# Mutating a minibinder against endoribonuclease L-PSP

The target is endoribonuclease L-PSP.

Target sequence: MPEIEVIAPHPTIPIASAVQYGDTLYVSGQLGFGADGKLVSGDCYAQSVQTLKNIRAILEKAGTSMDKVLKCTVFLANIADFPLMNRAYAAAFGTHRPARSAFQVANLPVAGGLVEIECVAAIKNAGRL

Starting binder: ESRAEKLRRMLRALFKGGQISKDQFEELISMLERGESVDKVMRRLADFPENPYVYFNVYIKLN

Here is the predicted structure of the unmutated complex.
């Protein structure tokens, strides 16, 4: 049976960057935080670019890649920003086509957050044994 | 570049970005300077920023 592997758990808040079960990786929703720990300045496009960079870093750390993403869920502060998000999303995935849901939420969990994206990805054998 | 030097550089960026206070930054740097493990400093860092994403970004880039 596959084991649950927790990747980068937070020591006190009950969340991890990702969780692997068998050949599947579940990536926690990411927001557009840059290296200085602030949301990047700009609009939903700028925050979406950074959000997808943060997802890519988690996928690569876990041993998978953007072209293995199976499903994305996109949470928008304002549905009018969908085209800005989609431009960043299309650039980040190139020719790859994950399954996707996208919709507006009442609030995001960070002040000034315009977008949050979670994903599920395929991952090789790392959890088997 | 050692993990400790990498962490020092990232802590400096967090301080400049206002994610940790001057006192918090100095505490974490002091831990590194007296030879405390990177893992211990990371555990202490986790106590300071209110959102977990700051901690995750440092953790992912450090490892």

All structures and binding outcomes here are computed predictions, not measurements.

## Round 1

Q: The starting binder has no reliably modelled position on the target, so its contacts are unknown. What happens with p.Glu26Asp in its second helix, plus p.Phe56Leu and p.Asn57Arg in its fourth?

A: Together they are predicted to weaken binding, and the starting design stays. The variant's placement is also uncertain, so contacts cannot explain the result.

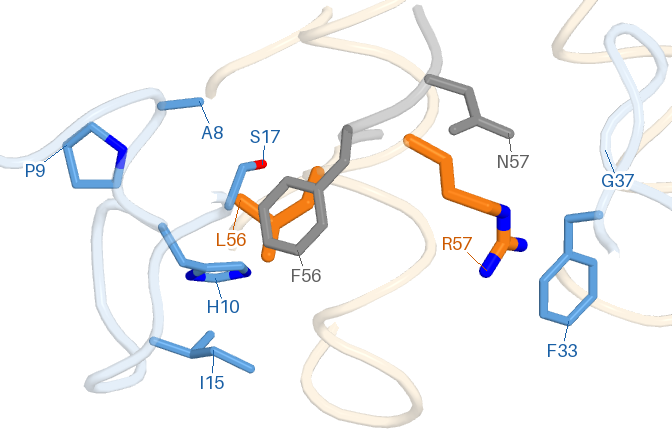
Binder mutations p.Phe56Leu and p.Asn57Arg, with old side chains gray, new ones orange, and target residues including His10, Ile15 and Phe33 blue. Only one of the repeated predictions is pictured each time, with dashes for its possible hydrogen bonds; the discussion ignores those that don't recur across predictions.

## Round 2

Q: Binder Tyr53, in helix 4, has no established partner in the starting design. What does p.Tyr53Leu do alone?

A: It is computed to be unfavorable and is dropped. A smaller aliphatic side chain replaces the ring, but without a dependable binding arrangement the cause stays unknown.

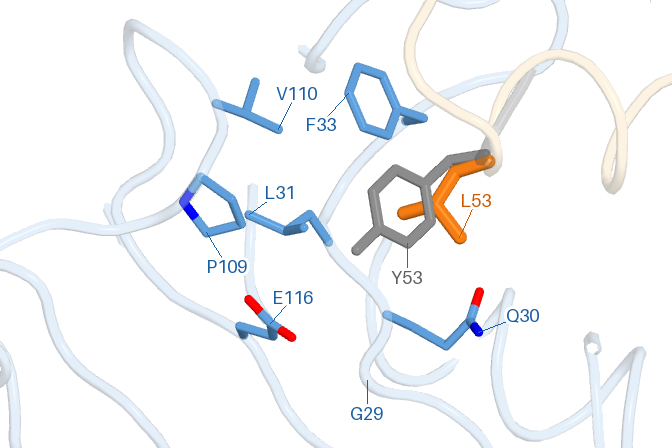
The p.Tyr53Leu site with target Leu31, Phe33, Pro109 and Val110.

## Round 3

Q: How does the starting design respond to p.Asp39Glu in helix 3, p.Glu50Asp in the following loop, and p.Phe56Asn and p.Asn57Gln in helix 4, all at sites with unknown contacts?

A: The set is predicted to be harmful and is not kept. The binder still has no convincing placement, and no single mutation can be blamed.

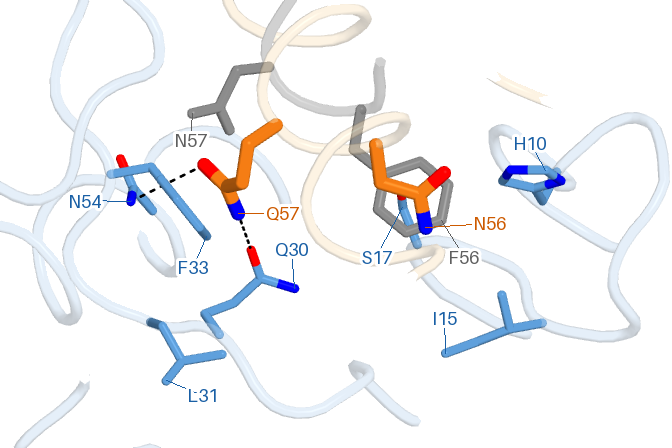
Mutations p.Phe56Asn and p.Asn57Gln with target His10, Ile15 and Phe33.

## Round 4

Q: Loop residue Gln19 and helix 4 residues Phe56 and Ile60 of the binder likewise lack known partners. What follows from p.Gln19Val, p.Phe56Leu and p.Ile60Val?

A: The modelled interface improves greatly, making this the best design so far. The binder now docks in a defined way: its Val19 rests on target Gly37, its Leu56 on target His10 and Ile15, and its Val60 on Ala57, Ile58 and Lys61 of a target helix. Compact nonpolar side chains plausibly let the surfaces fit closely. Credit belongs to the group, and Leu56 brought no such docking alongside the other mutations of round 1.

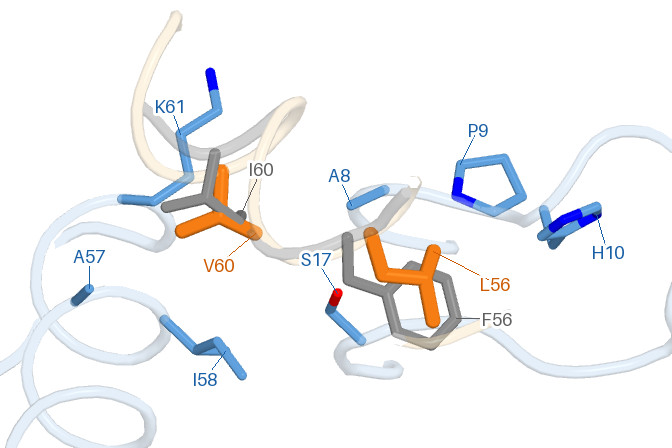
Mutations p.Phe56Leu and p.Ile60Val with target His10, Ala57, Ile58 and Lys61.

## Round 5

Q: Binder Ala13 in helix 1 grazes target Ala35 and Asp36, while binder Met31 in helix 2 has no consistent partner. In binder helix 4, Tyr59 lies against target Ala8, and Lys61 brushes target Gln50 and Asn54. What comes of p.Ala13Met, p.Met31Arg, p.Tyr59Glu and p.Lys61Ala?

A: They are predicted to strengthen binding, and all carry forward. Met13 sits more fully against target Ala35 and Asp36, Glu59 keeps target Ala8, and binder Val54 gains target Gly37. The binder's Arg31 and Ala61 make no lasting contact. Methionine's longer reach may help, though its effect is not isolated.

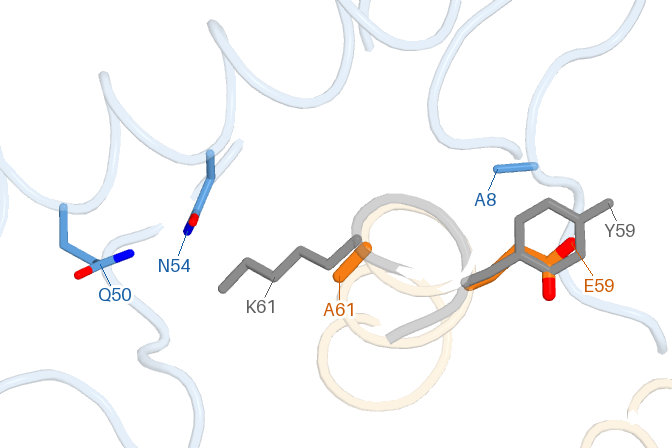
Mutations p.Tyr59Glu and p.Lys61Ala with target Ala8, Gln50 and Asn54.

## Round 6

Q: The binder's Arg43, in helix 3, touches target Pro11; its Tyr55 touches target His10 and Pro11; its Glu59 touches target Ala8. How do p.Arg43Ile, p.Tyr55Val and p.Glu59Trp fare?

A: The modelled interface deteriorates sharply, so they are discarded. All three keep their partners, and Trp59 adds a hydrogen bond to the backbone of target Pro9. Despite other gains, binder Pro52 loses target Ile13 and binder Val60 loses target Ala57. Helix 4 may sit less well, but the contacts hardly explain so large a decline.

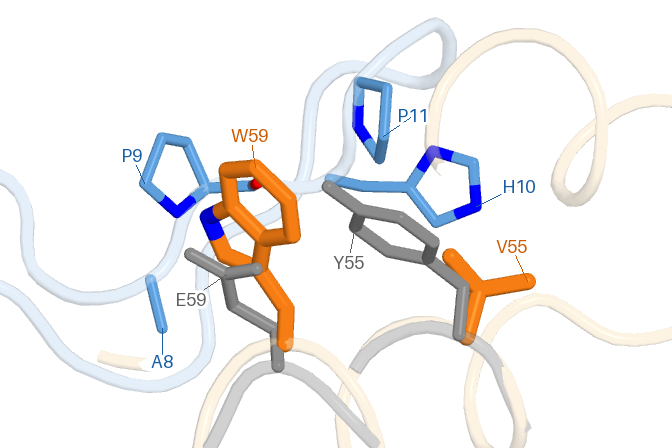
Mutations p.Tyr55Val and p.Glu59Trp with target Ala8, Pro9, His10 and Pro11.

## Round 7

Q: Binder Met13 meets target Ala35 and Asp36, its helix neighbor Gly17 skims target Asp36 and Lys38, and binder Tyr55 covers target His10 and Pro11. What about p.Met13Phe, p.Gly17Ala and p.Tyr55Leu?

A: This combination is computed to be highly unfavorable and is dropped. The binder no longer has a reliable placement. Added bulk in helix 1 could crowd the target loop, or the Tyr55 ring, also removed in round 6, could be important.

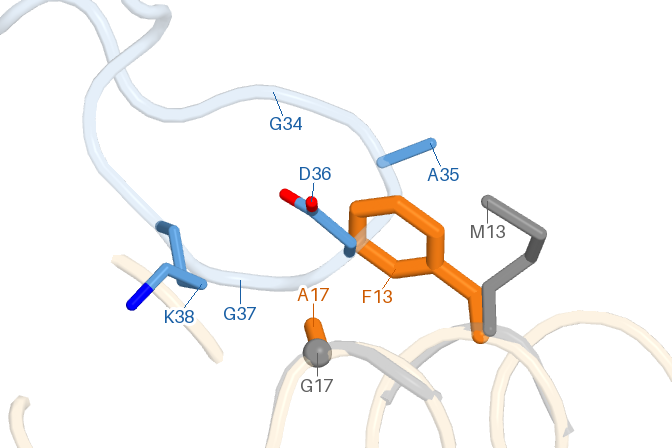
Mutations p.Met13Phe and p.Gly17Ala, overlaid on the earlier design's pose, with target Ala35, Asp36 and Lys38.

## Round 8

Q: Binder Met10, in helix 1, has no persistent contact with the target. What is the effect of p.Met10Arg?

A: Predicted binding is essentially unchanged, and the round 5 design remains the best design so far. Arg10 reaches target Ala35, and binder Asn57 hydrogen-bonds to the backbone of target Phe33, but binder Met13 loses target Asp36. These changes may cancel out.

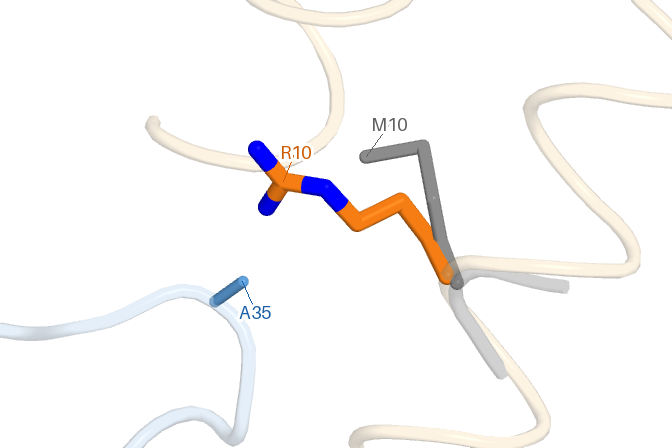
The p.Met10Arg site with target Ala35.

## Round 9

Q: Binder Tyr53 now lies against a hydrophobic patch of target Leu31, Phe33 and Val110. What does p.Tyr53Leu do in this setting?

A: It is predicted to be harmless but no better, and is not adopted. Leu53 touches target Gln30 and Phe33, while binder Pro52, Val54 and Leu56 gain target Ile15, Phe33 and Ala16, respectively. Packing by these neighbors may compensate for the missing ring. The contrast with round 2 suggests that the surrounding sequence matters.

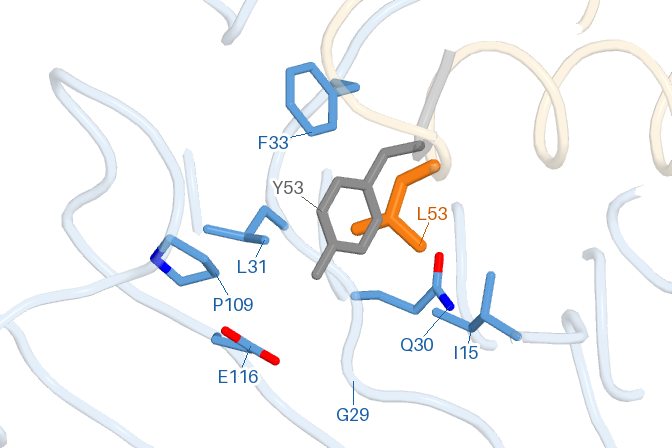
The p.Tyr53Leu site with target Gln30, Leu31 and Phe33.

## Round 10

Q: The binder's Met13 contacts target Ala35 and Asp36, its Val19 target Gly37, its Leu56 target His10 and Ile15, and its Val60 target Ala57, Ile58 and Lys61. What results from p.Met13Ile, p.Val19Gln, p.Leu56Asn and p.Val60Ile?

A: They are predicted to weaken binding severely and are rejected. No dependable docking remains. Two mutations reverse round 4 changes, and Asn56 puts a polar amide at a nonpolar contact, so the set probably undoes the fit gained there.

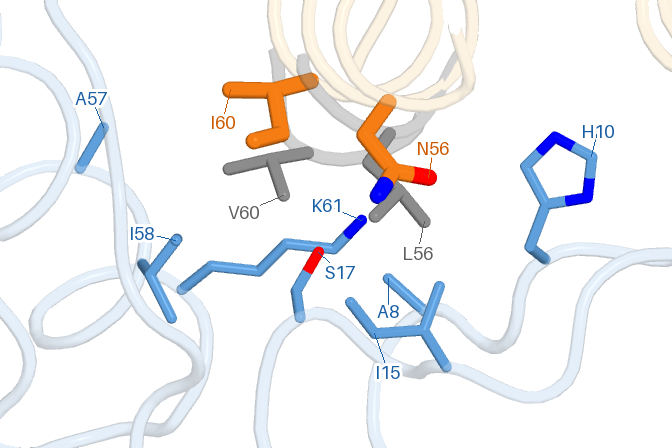
Mutations p.Val60Ile and p.Leu56Asn with target His10, Ile15, Ile58 and Lys61.

## Round 11

Q: Binder loop residue Asn51 touches target Phe33, binder Tyr53 occupies the hydrophobic patch, and binder Tyr55 meets target His10 and Pro11. How do p.Asn51Gly, p.Tyr53Asp and p.Tyr55Asp perform?

A: They are predicted to be very harmful, and none is kept. The binder's position becomes uncertain. Aspartate is short, charged and costly to bury, so it is probably a poor substitute for either ring. Glycine may also loosen the loop.

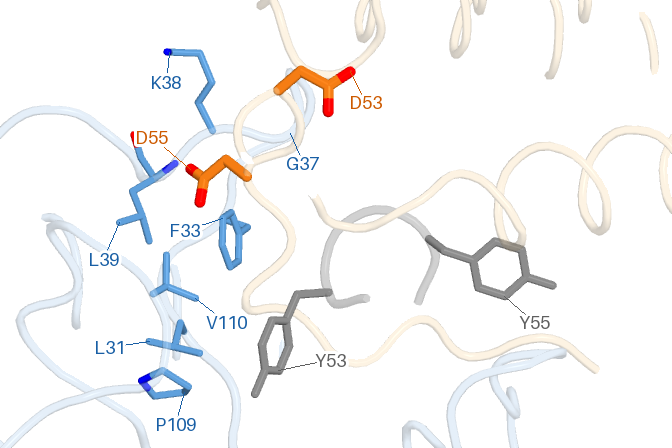
Mutations p.Tyr53Asp and p.Tyr55Asp, overlaid on the earlier design's pose, with target Leu31, Phe33 and Val110.

## Round 12

Q: The binder's Arg43 leans on target Pro11, its Leu56 on target His10 and Ile15, and its Val60 on the target helix. What do p.Arg43Gln, p.Leu56Ala and p.Val60Ala bring?

A: The computed effect is strongly unfavorable, and the set is dropped. The model can no longer place the binder with confidence. Alanine's lone methyl group is probably too small to fill the spaces that leucine and valine occupy, although Gln43 may contribute.

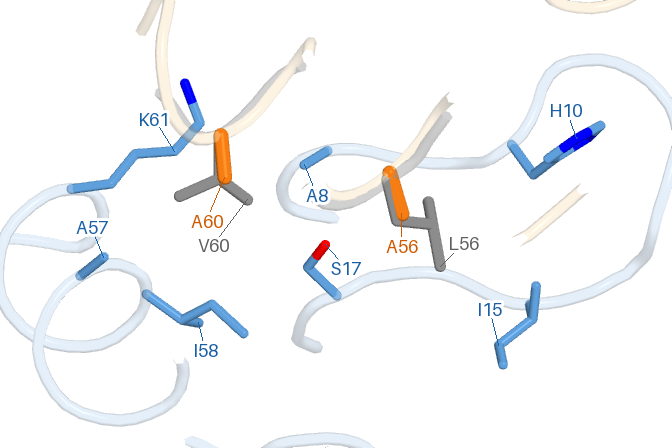
Mutations p.Val60Ala and p.Leu56Ala, overlaid on the earlier design's pose, with target His10, Ile15 and Ile58.

## Round 13

Q: Arg43 and Ala46 of binder helix 3 both rest on target Pro11, and binder Glu59 rests on target Ala8. Where do p.Arg43Gln, p.Ala46Gly and p.Glu59Asp lead?

A: The modelled interface deteriorates, so the round 5 design stands. Gln43 only grazes target Pro11, and Gly46 only skims target His10, Pro11 and Thr12. Asp59 keeps target Ala8, and binder Leu56 gains target Ala16. Thinner packing around the proline is a likely cause, and glycine may also destabilize the helix.

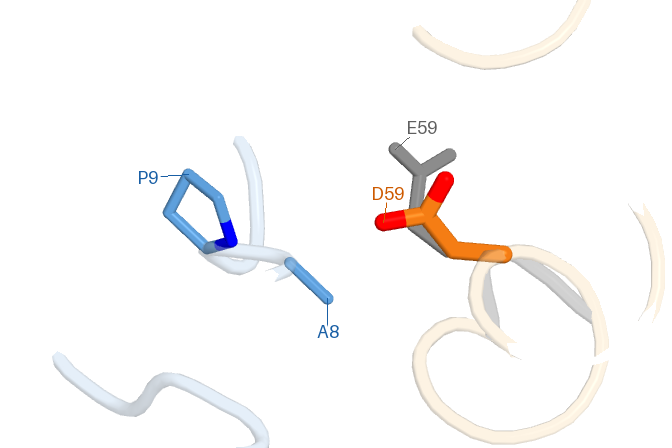
The p.Glu59Asp site with target Ala8 and Pro9.

## Round 14

Q: Binder Pro49 lies in the loop before helix 4, with no regular target partner. How does p.Pro49Val affect the design?

A: It is computed to be favorable and joins the best design so far. Val49 has no regular partner either, but binder Tyr53 gains target Pro109, binder Val54 gains target Phe33, and binder Asn57 hydrogen-bonds to that phenylalanine's backbone. The benefit seems indirect: removing proline's backbone constraint may let helix 4 settle better.

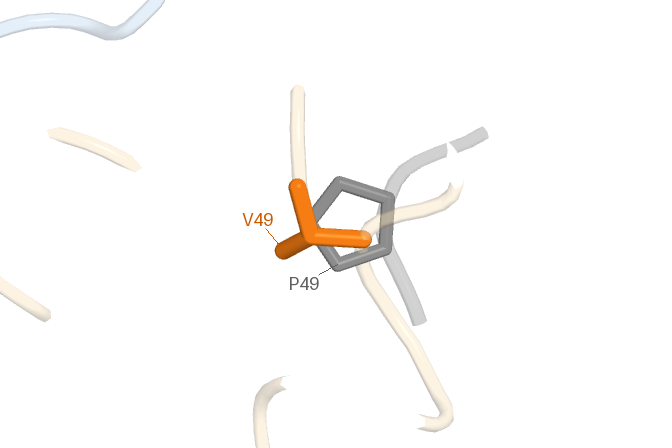
The p.Pro49Val site, with no target residue near enough to be drawn.

## Round 15

Q: Binder Leu14, in helix 1, brushes target Ala35, Asp36 and Gly37. In binder helix 4, Pro52 touches target Ile13, and Tyr53 touches target Leu31, Phe33, Pro109 and Val110. What happens with p.Leu14Tyr, p.Pro52Asn and p.Tyr53Phe?

A: Binding is predicted to weaken greatly, and they are discarded. Tyr14 presses on target Asp36 and Gly37, Asn52 keeps target Ile13 and hydrogen-bonds to target His10, and Phe53 retains the tyrosine's partners. Binder Asn57 loses its hydrogen bond. These contacts do not account for the size of the drop, though proline's rigidity at the helix start may matter.

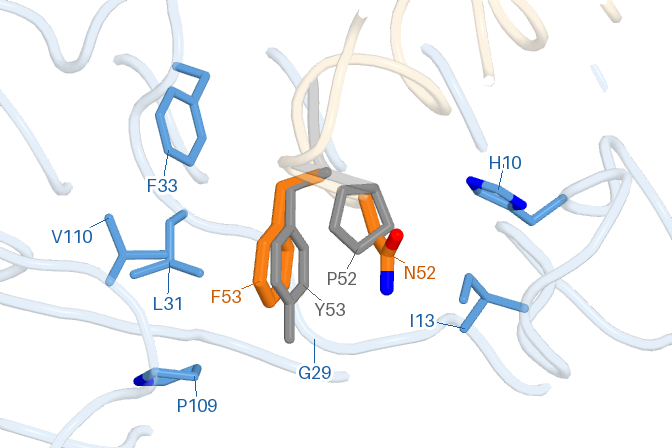
Mutations p.Tyr53Phe and p.Pro52Asn with target His10, Ile13, Leu31 and Phe33.

## Round 16

Q: The binder's Asn51 and Tyr53 meet the patch around target Phe33, its Leu56 meets target His10 and Ile15, and its Val60 meets the target helix. What follows from p.Asn51Trp, p.Tyr53Thr, p.Leu56Tyr and p.Val60Thr?

A: The set is predicted to be highly harmful and is left behind. No trustworthy binding arrangement emerges. Large rings at binder positions 51 and 56 may crowd the interface, while the threonines bring small, polar side chains to largely nonpolar sites.

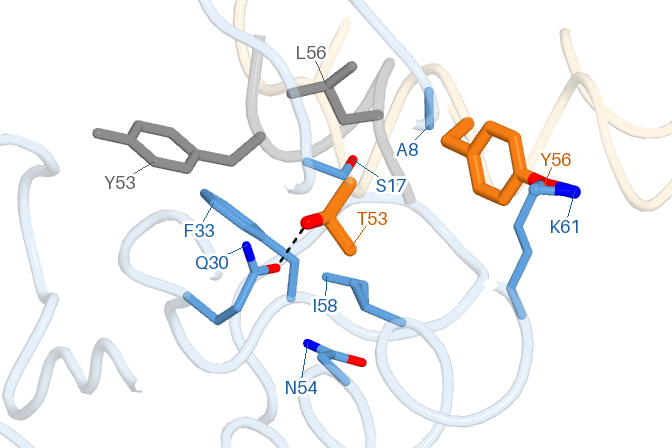
Mutations p.Leu56Tyr and p.Tyr53Thr with target Ser17, Gln30, Phe33 and Ile58.

## Round 17

Q: Binder Met10 and Phe25, the latter in helix 2, have no stable target contacts, while binder Tyr53 spans the hydrophobic patch. How do p.Met10Arg, p.Phe25Ala and p.Tyr53Leu fare together?

A: The modelled interface improves, and all three carry forward. Arg10 meets target Ala35, Leu53 keeps only target Phe33, and Ala25 has no stable partner. Binder Pro52 gains target His10, while binder Met13 loses target Asp36, binder Leu56 loses target Ile15, and binder Asn57 loses its hydrogen bond. The contacts offer no clear explanation. Arg10 and Leu53 were each neutral in rounds 8 and 9, so the gain may reflect Ala25, the combination, or the presence of binder Val49.

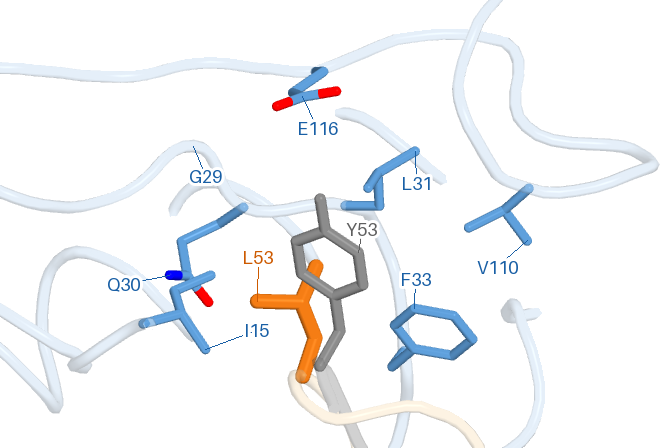
The p.Tyr53Leu site with target Leu31, Phe33 and Val110.

## Round 18

Q: The binder's Val19 touches target Gly37, its Leu53 target Phe33, its Val60 target Ala57, Ile58 and Lys61, and its terminal Asn63 target Lys61. What comes of p.Val19Ala, p.Leu53Asn, p.Val60Trp and p.Asn63His?

A: They are computed to be very unfavorable and are rejected. Ala19 only brushes target Asp36 and Gly37. Asn53 keeps target Phe33 and hydrogen-bonds to the backbone of target Gly29. Trp60 spreads across target Ile7, Ala8, Ser17, Ile58, Lys61 and Ala62, hydrogen-bonding with the serine and lysine, and His63 adds target Ala8. Binder Pro52 loses target His10. The added contacts may fail to repay the cost of accommodating tryptophan, burying an amide and trimming Val19.

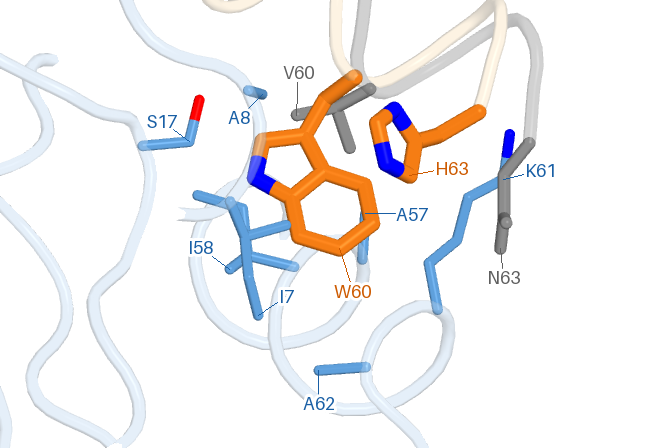
Mutations p.Val60Trp and p.Asn63His with target Ile7, Ala8, Ser17, Ile58 and Lys61.

## The final design and what the target wants

The best design overall comes from round 17 and combines the mutations of rounds 4, 5, 14 and 17. Its interface is confidently modelled, and it is predicted to bind far better than the start.

Final binder: ESRAEKLRRRLRMLFKGGVISKDQAEELISRLERGESVDKVMRRLADFVENPLVYLNVEVALN

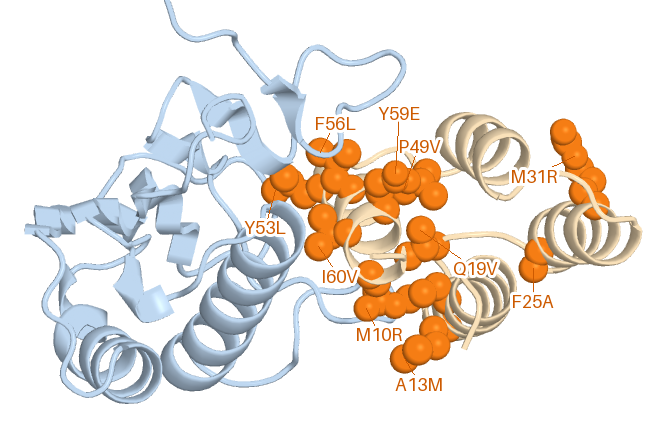
The whole final complex, with the target pale blue, the binder pale orange, and side chains that differ from the start as orange spheres.

The predictions favor an interface carried by binder helix 4, mostly through nonpolar packing. Its Pro52 meets target His10 and Ile13, its Leu53 and Val54 meet target Phe33, and its Tyr55 lays a ring against target His10 and Pro11. Position 53 accommodates tyrosine as well as leucine. Further along, modest aliphatic side chains are favored: Leu56 against target His10 and Ala16, and Val60 against target Ala57, Ile58 and Lys61.

Around this core, the favored binder has compact Val19 on target Gly37, long Arg10 and Met13 side chains reaching target Ala35, and Arg43 and Ala46 on target Pro11. Its polar Asn51, Glu59 and Asn63 touch target Phe33, Ala8 and Lys61, respectively. Valine is preferred over proline at binder position 49, despite making no consistent contact.

The predictions disfavor sets that put alanine, polar or bulky aromatic residues at binder positions 56 and 60, place small polar residues at 53, replace Pro52 or Tyr55, or shorten 43 and 46. These mutations came in groups, so individual blame is uncertain. Overall fit appears to matter more than extra hydrogen bonds, which several of the strongly disfavored variants gain.